Engineer: The target is a DUF1488 domain-containing protein from Sphingomonadales: MGNYHWVSERDSVGFLGTTDLGEVPFLITADALCEMLNAELDGIDPETALETFVEFETDIHRIAHREFVKRLGGEPPILITSADLE

The starting design is a 94-residue minibinder: HNERALAGLTAPERAFERALEPARFPARVFSQAFGLVELYERGKIGIKRLIREVRRVLERNRIERKLGRNMMRLAMPELSERELERLVDALYNN

Folding the sequences together gives this model.
């Protein structure tokens, strides 16, 4: 549950998703997290990004698993952007 | 070798970094197996050839039975548990 962290080089939260092929590293961008908040913001700082990650963690893991399967296990870390939110 | 590079990281950061390389290997093997399943589902190869070629991929990469079962479950999600077990038996029991 606490396996996530801010990745400044990618403006993203890094986390591990559990899949049938093992644990897979993912990134979700701050912009994607901002969109999940559905807020009129120009961006969010790292602290807010981490809080948002926790708030939507179940949804984020669902999206991560979907993208993992869609990309046939792709090259880790698997990047989740605003475009990958439905 | 990478233990010293990891020493300054938090526990979540270490777990993330340690997961990168192990995740690459299963992803590449899965991609190979999925390609063969796709050919089978399109009718390009038959079941006997599918089993032979997937077995070769799994053996070449030394994929343990549990991981191999999980790969085939992802590649062929429509199989019942019984069908999956029969397939996995054919792949791992020569």

Where does it sit?

Analyst: Its second helix lies across the target's strands and loops, from His5 past Pro25 to Leu72, while its fourth meets target Asp20 and Leu21. All structures and outcomes here are computed, not measured.

Engineer: True or false: P12A+F16R weakens predicted binding.

Analyst: True, greatly. Binder Pro12 touched target Asn3, and binder Phe16 lay against a broad patch including His5, Gly14, Phe15 and Pro25. No reliable pose emerges, perhaps because that largely nonpolar patch suits a charge poorly.

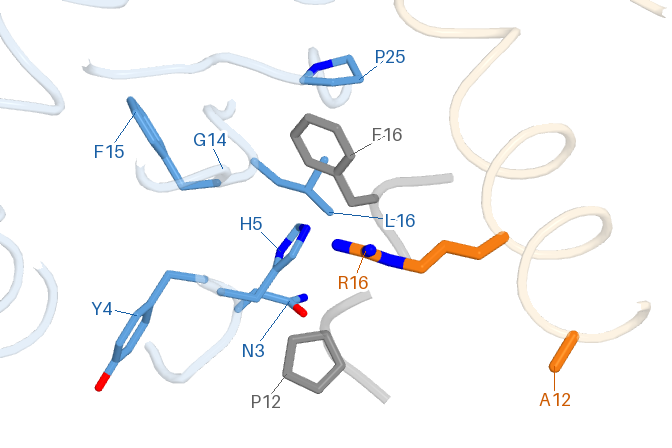
P12A+F16R overlaid on the earlier pose, with old side chains gray, new ones orange and target residues, including Asn3, His5 and Pro25, blue. Each close-up shows one of several predicted models, with close polar atoms joined by dashes; only those that persist from model to model count as bonds in the text.

Engineer: After F16D+P26S, does it bind more or less avidly?

Analyst: Far less avidly, the prediction suggests, with no dependable placement. Binder Pro26 only grazed target Leu21, so trading the well-packed ring for a short acid is the likelier cause.

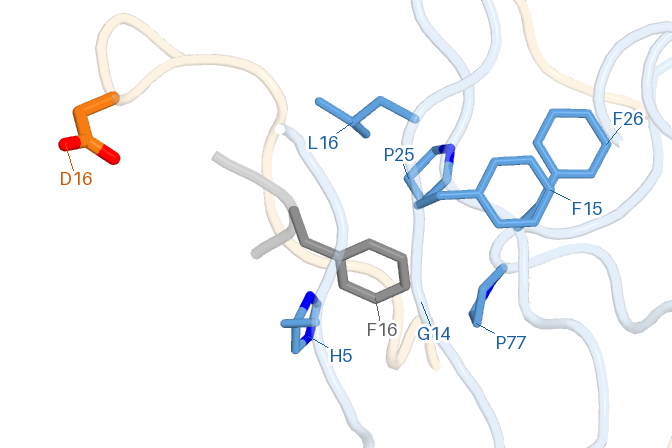
F16D overlaid on the earlier pose, near target His5, Phe15 and Pro25.

Engineer: Does F16M+A23E make a better or worse binder?

Analyst: A much worse one is predicted, its placement uncertain. Methionine is nonpolar but lacks a flat ring, and glutamate puts charge where binder Ala23 met target Pro76. Either could hurt.

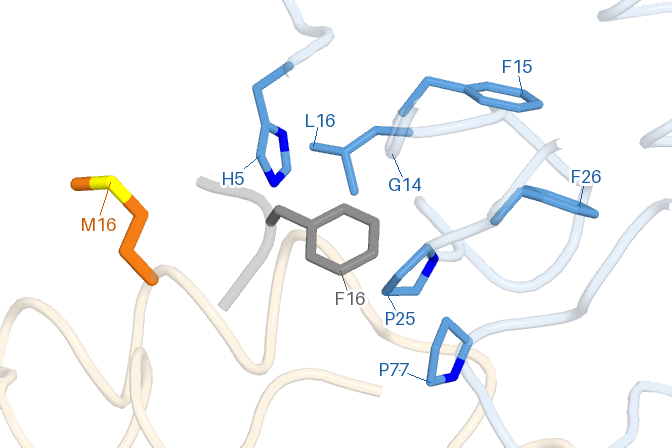
F16M overlaid on the earlier pose, near target Gly14, Pro25 and Phe26.

Engineer: True or false: with P22R+A27F, binding falls below the starting design's.

Analyst: False; predicted binding is far better. Binder Ala27 touched only target Gly73, whereas phenylalanine reaches target Leu21, Val24, Phe68, Gly74 and Pro76. Binder Arg22 makes no steady contact, so filling this hydrophobic pocket probably explains the gain. Both substitutions carry forward.

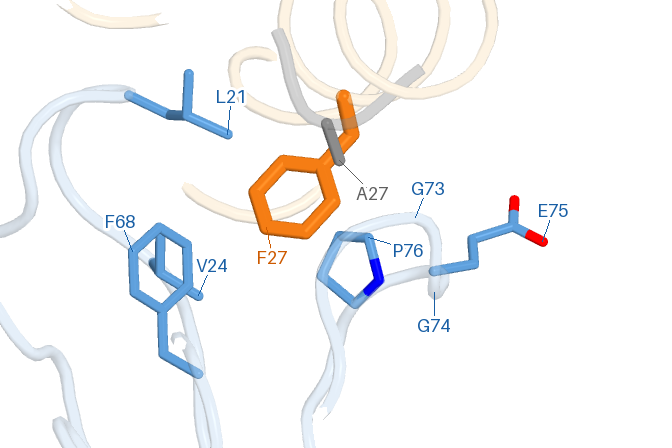
A27F among target Leu21, Val24, Phe68 and Pro76.

Engineer: After E13D+R24Q, is binding more or less avid?

Analyst: Far less, as modelled. Binder residue 13 still touches target His5, and residue 24 grazes target Pro76 instead of Glu75. Binder Phe16 loses target Leu27, while the binder's N-terminus gains backbone hydrogen bonds to target Tyr4. These shifts don't explain so large a drop.

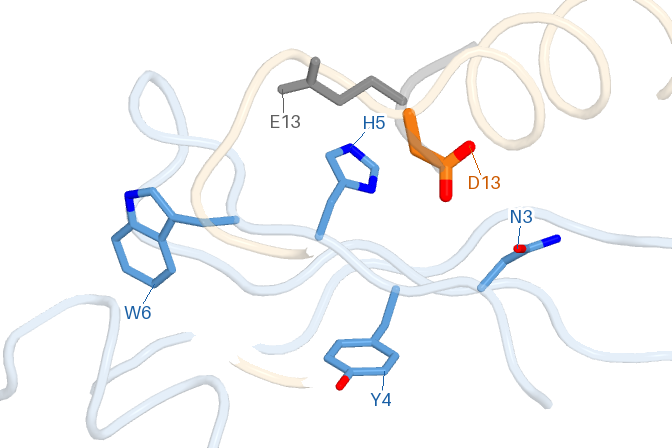
E13D near target Tyr4, His5 and Trp6.

Engineer: Is the binder better or worse with F16R+N70K?

Analyst: Much worse in prediction, with no trustworthy pose. The ring at binder position 16 is gone again, and so is binder Asn70, which hydrogen-bonded to the backbone of target Asp20.

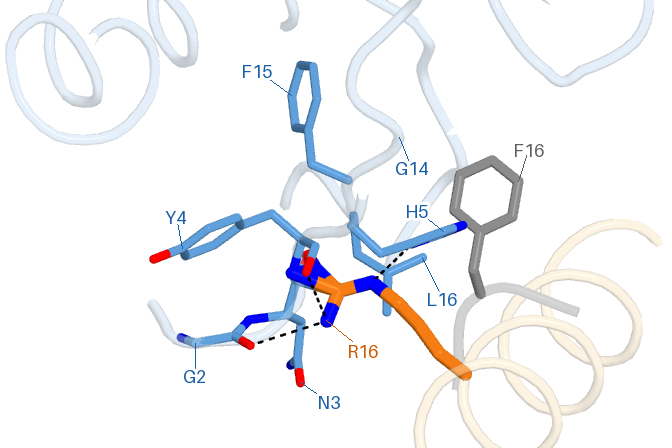
F16R near target His5, Gly14 and Phe15.

Engineer: True or false: F16Y+E59R binds less well than the best design so far.

Analyst: False; it is expected to bind about as well, and isn't kept. Tyrosine preserves most of the ring's packing and adds a hydrogen bond to the backbone of target Phe26. Binder position 59 has no steady contact either way.

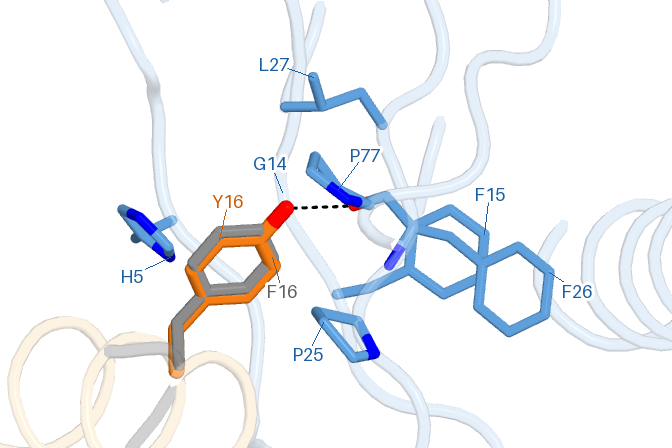
F16Y near target His5, Pro25 and Phe26.

Engineer: Does S31E+L74F bind more or less avidly?

Analyst: Far less, by prediction, and it cannot be placed reliably. Binder Ser31 hydrogen-bonded to the backbone of target Gly73, and binder Leu74 nestled against target Asp20, Leu21, Phe68 and Leu72. Either larger replacement may crowd the interface.

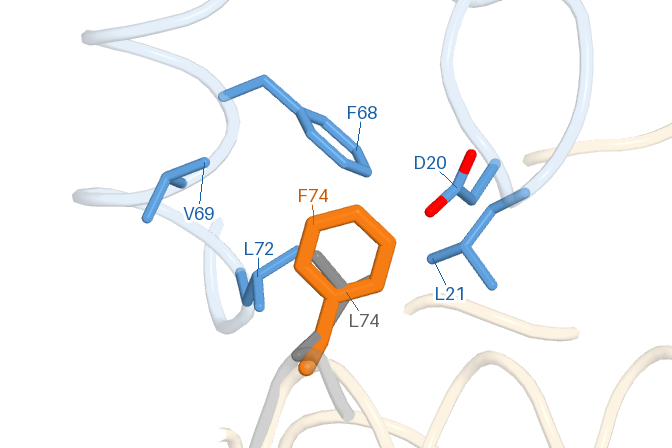
L74F near target Leu21, Phe68 and Leu72.

Engineer: Does F16Y+P26I give a better or worse binder?

Analyst: A better one, as computed. Binder Ile26 packs against target Leu21, which proline only brushed, and tyrosine again bonds to target Phe26. Binder Arg22 also gains a hydrogen bond to the backbone of target Leu21. Since the earlier F16Y variant changed little, isoleucine seems the likelier contributor. Both substitutions carry forward.

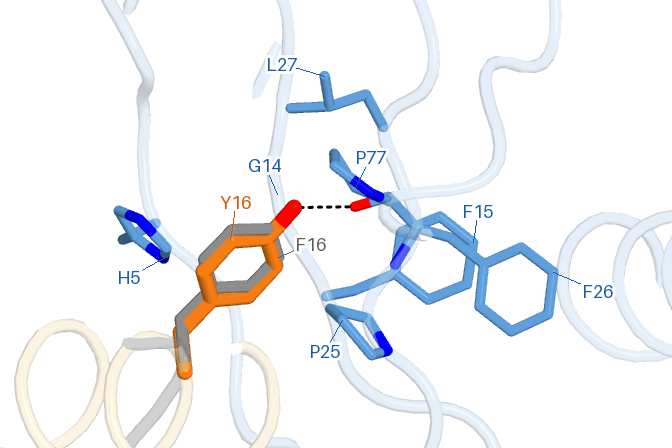
F16Y beside target Gly14, Phe15 and Phe26.

Engineer: True or false: E64S+N93D weakens binding.

Analyst: False; predicted binding holds. Neither binder loop position has a steady target contact, before or after.

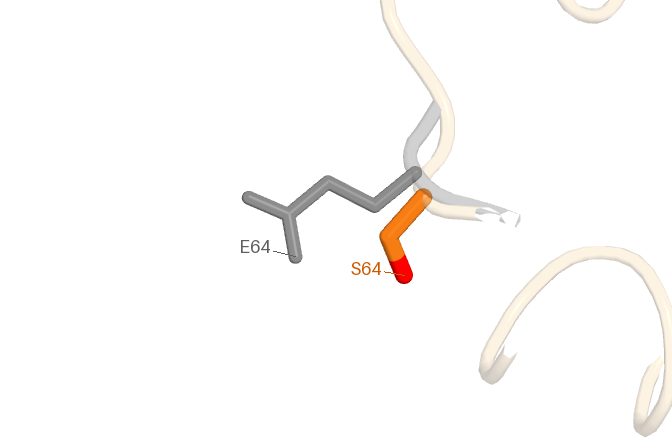
E64S, with no target residue close enough to draw.

Engineer: After E13D+N70S, is binding tighter or looser?

Analyst: Apparently neither, in the prediction. Binder Asp13 still meets target His5, and serine's hydroxyl can keep the hydrogen bond to target Asp20's backbone. This casts suspicion on R24Q in the earlier E13D variant, although the surrounding design differs.

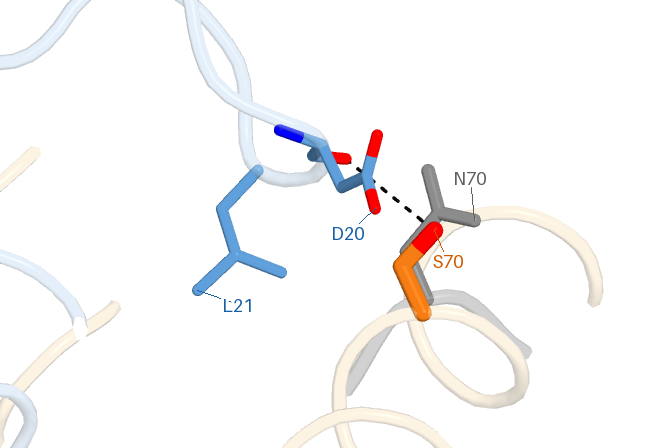
N70S beside target Asp20 and Leu21.

Engineer: Is P12A+A15L a better or worse binder?

Analyst: Neither; it is modelled as comparable. Binder position 12 remains marginal. Leucine rests on target Asn3 and Leu16, which alanine merely skimmed, but extra packing there seems to add little.

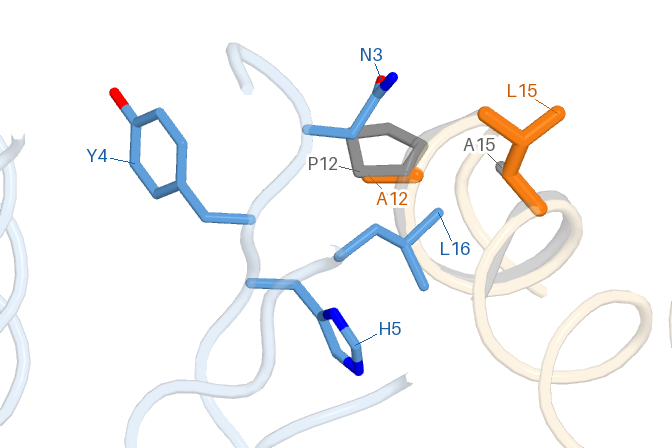
P12A+A15L near target Asn3, His5 and Leu16.

Engineer: True or false: F34K+E59R binds less well than the best design so far.

Analyst: False; computed binding is similar. Binder position 34 loses its contact with target Leu72, and position 59 still has none, so this ring appears dispensable.

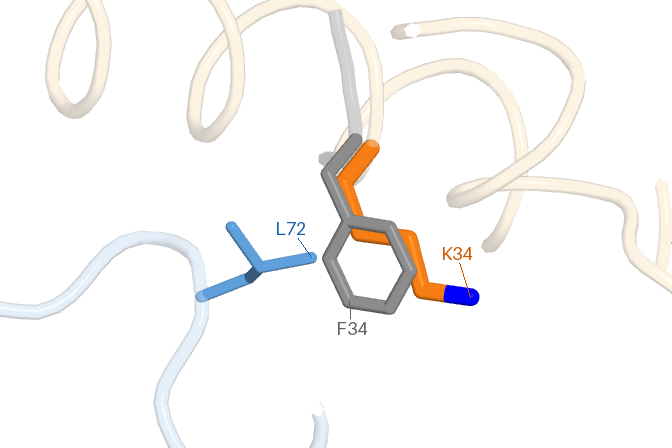
F34K near target Leu72.

Engineer: With R73H+L74M, is binding more or less avid?

Analyst: It looks unchanged in prediction, though binder Arg73's salt bridge to target Asp20 disappears. Methionine keeps leucine's contacts with target Leu21 and Phe68, perhaps flexing where phenylalanine could not.

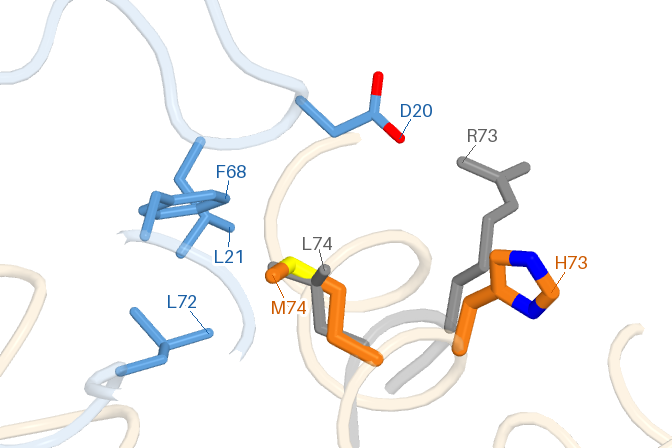
R73H+L74M near target Asp20, Leu21 and Phe68.

Engineer: Does Y16F+F34R make it better or worse?

Analyst: Neither, as predicted. Binder Phe16 keeps most of the packing without the hydrogen bond, suggesting the ring matters more than the hydroxyl. Binder Arg34 replaces packing on target Leu72 with a hydrogen bond to its backbone.

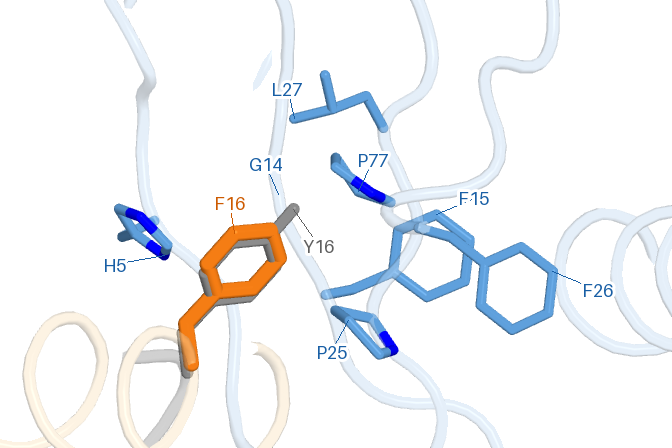
Y16F near target Pro25, Phe26 and Pro77.

Engineer: True or false: A15E+Y16F weakens binding.

Analyst: False; expected binding is about the same. Binder Glu15 hydrogen-bonds to target Asn3, which alanine hardly reached, while position 16 again loses its hydrogen bond but stays packed.

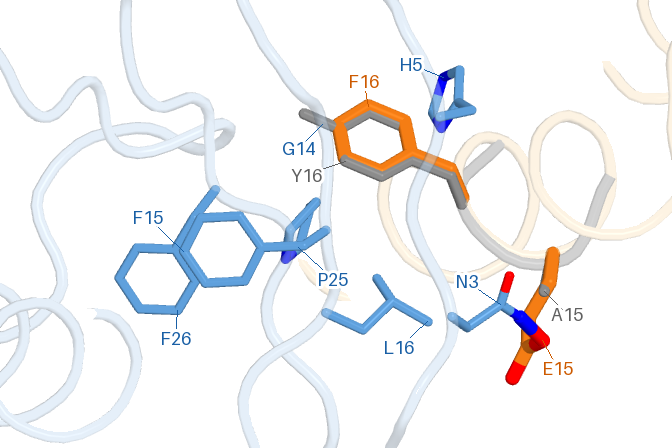
A15E+Y16F near target Asn3, Leu16 and Phe26.

Engineer: After N70H+R73E, does it bind more or less avidly?

Analyst: Apparently neither, as modelled. Binder His70 touches target Asp20 without the former hydrogen bond, and binder Glu73 puts a like charge where the salt bridge was. The contacts don't explain this tolerance, though water may screen the charges.

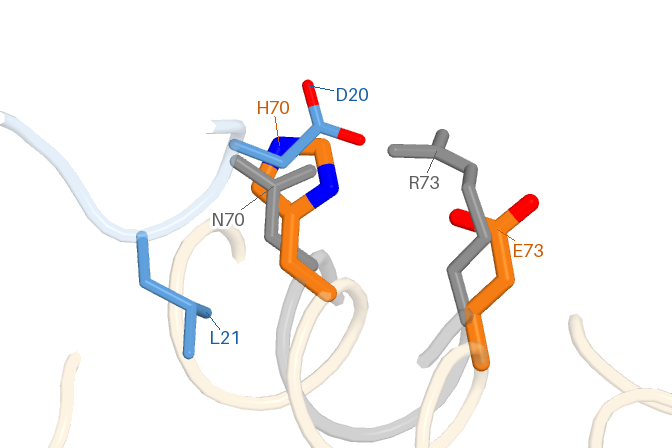
N70H+R73E beside target Asp20 and Leu21.

Engineer: Is the binder better or worse with L20R+F30Y?

Analyst: Neither; predicted binding stays comparable. Binder Arg20 loses target Pro76 but keeps Pro25 and Pro77, plausibly through its nonpolar stem. Binder Tyr30 keeps target Leu72 but loses Leu21. A salt bridge from binder Arg24 to target Glu75 may compensate.

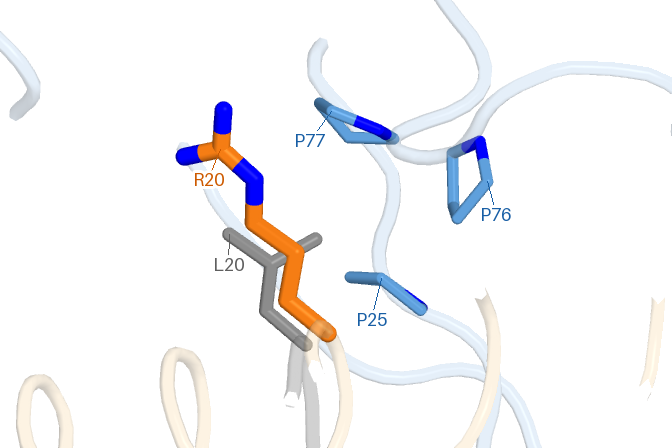
L20R near target Pro25, Pro76 and Pro77.

Engineer: Which design is best overall?

Analyst: The one carrying F16Y+P22R+P26I+A27F, with a confidently modelled interface and far better predicted binding than the start: HNERALAGLTAPERAYERALERARFIFRVFSQAFGLVELYERGKIGIKRLIREVRRVLERNRIERKLGRNMMRLAMPELSERELERLVDALYNN

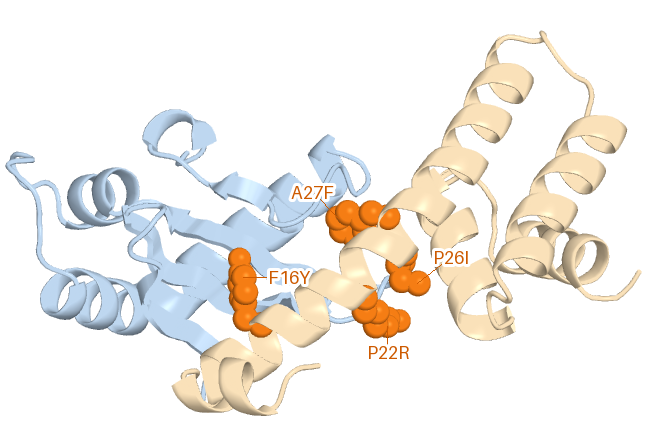
The final complex, target pale blue and binder pale orange, with side chains that differ from the start as orange spheres.

Engineer: What does this target want from a binder?

Analyst: The predictions favor two aromatic anchors on the binder's second helix: phenylalanine or tyrosine at 16, against target His5, Gly14, Phe15 and Pro25, and phenylalanine at 27, among target Val24, Phe68 and Pro76. They also favor isoleucine at binder position 26 and accept leucine or methionine at 74, both against target Leu21. Binder positions 15, 20, 34, 70 and 73 tolerate quite different side chains.

They disfavor losing the ring at binder position 16 and, less certainly, enlarging 31 and 74 together or replacing Arg24. Because the substitutions come in pairs, each single-position preference remains an inference.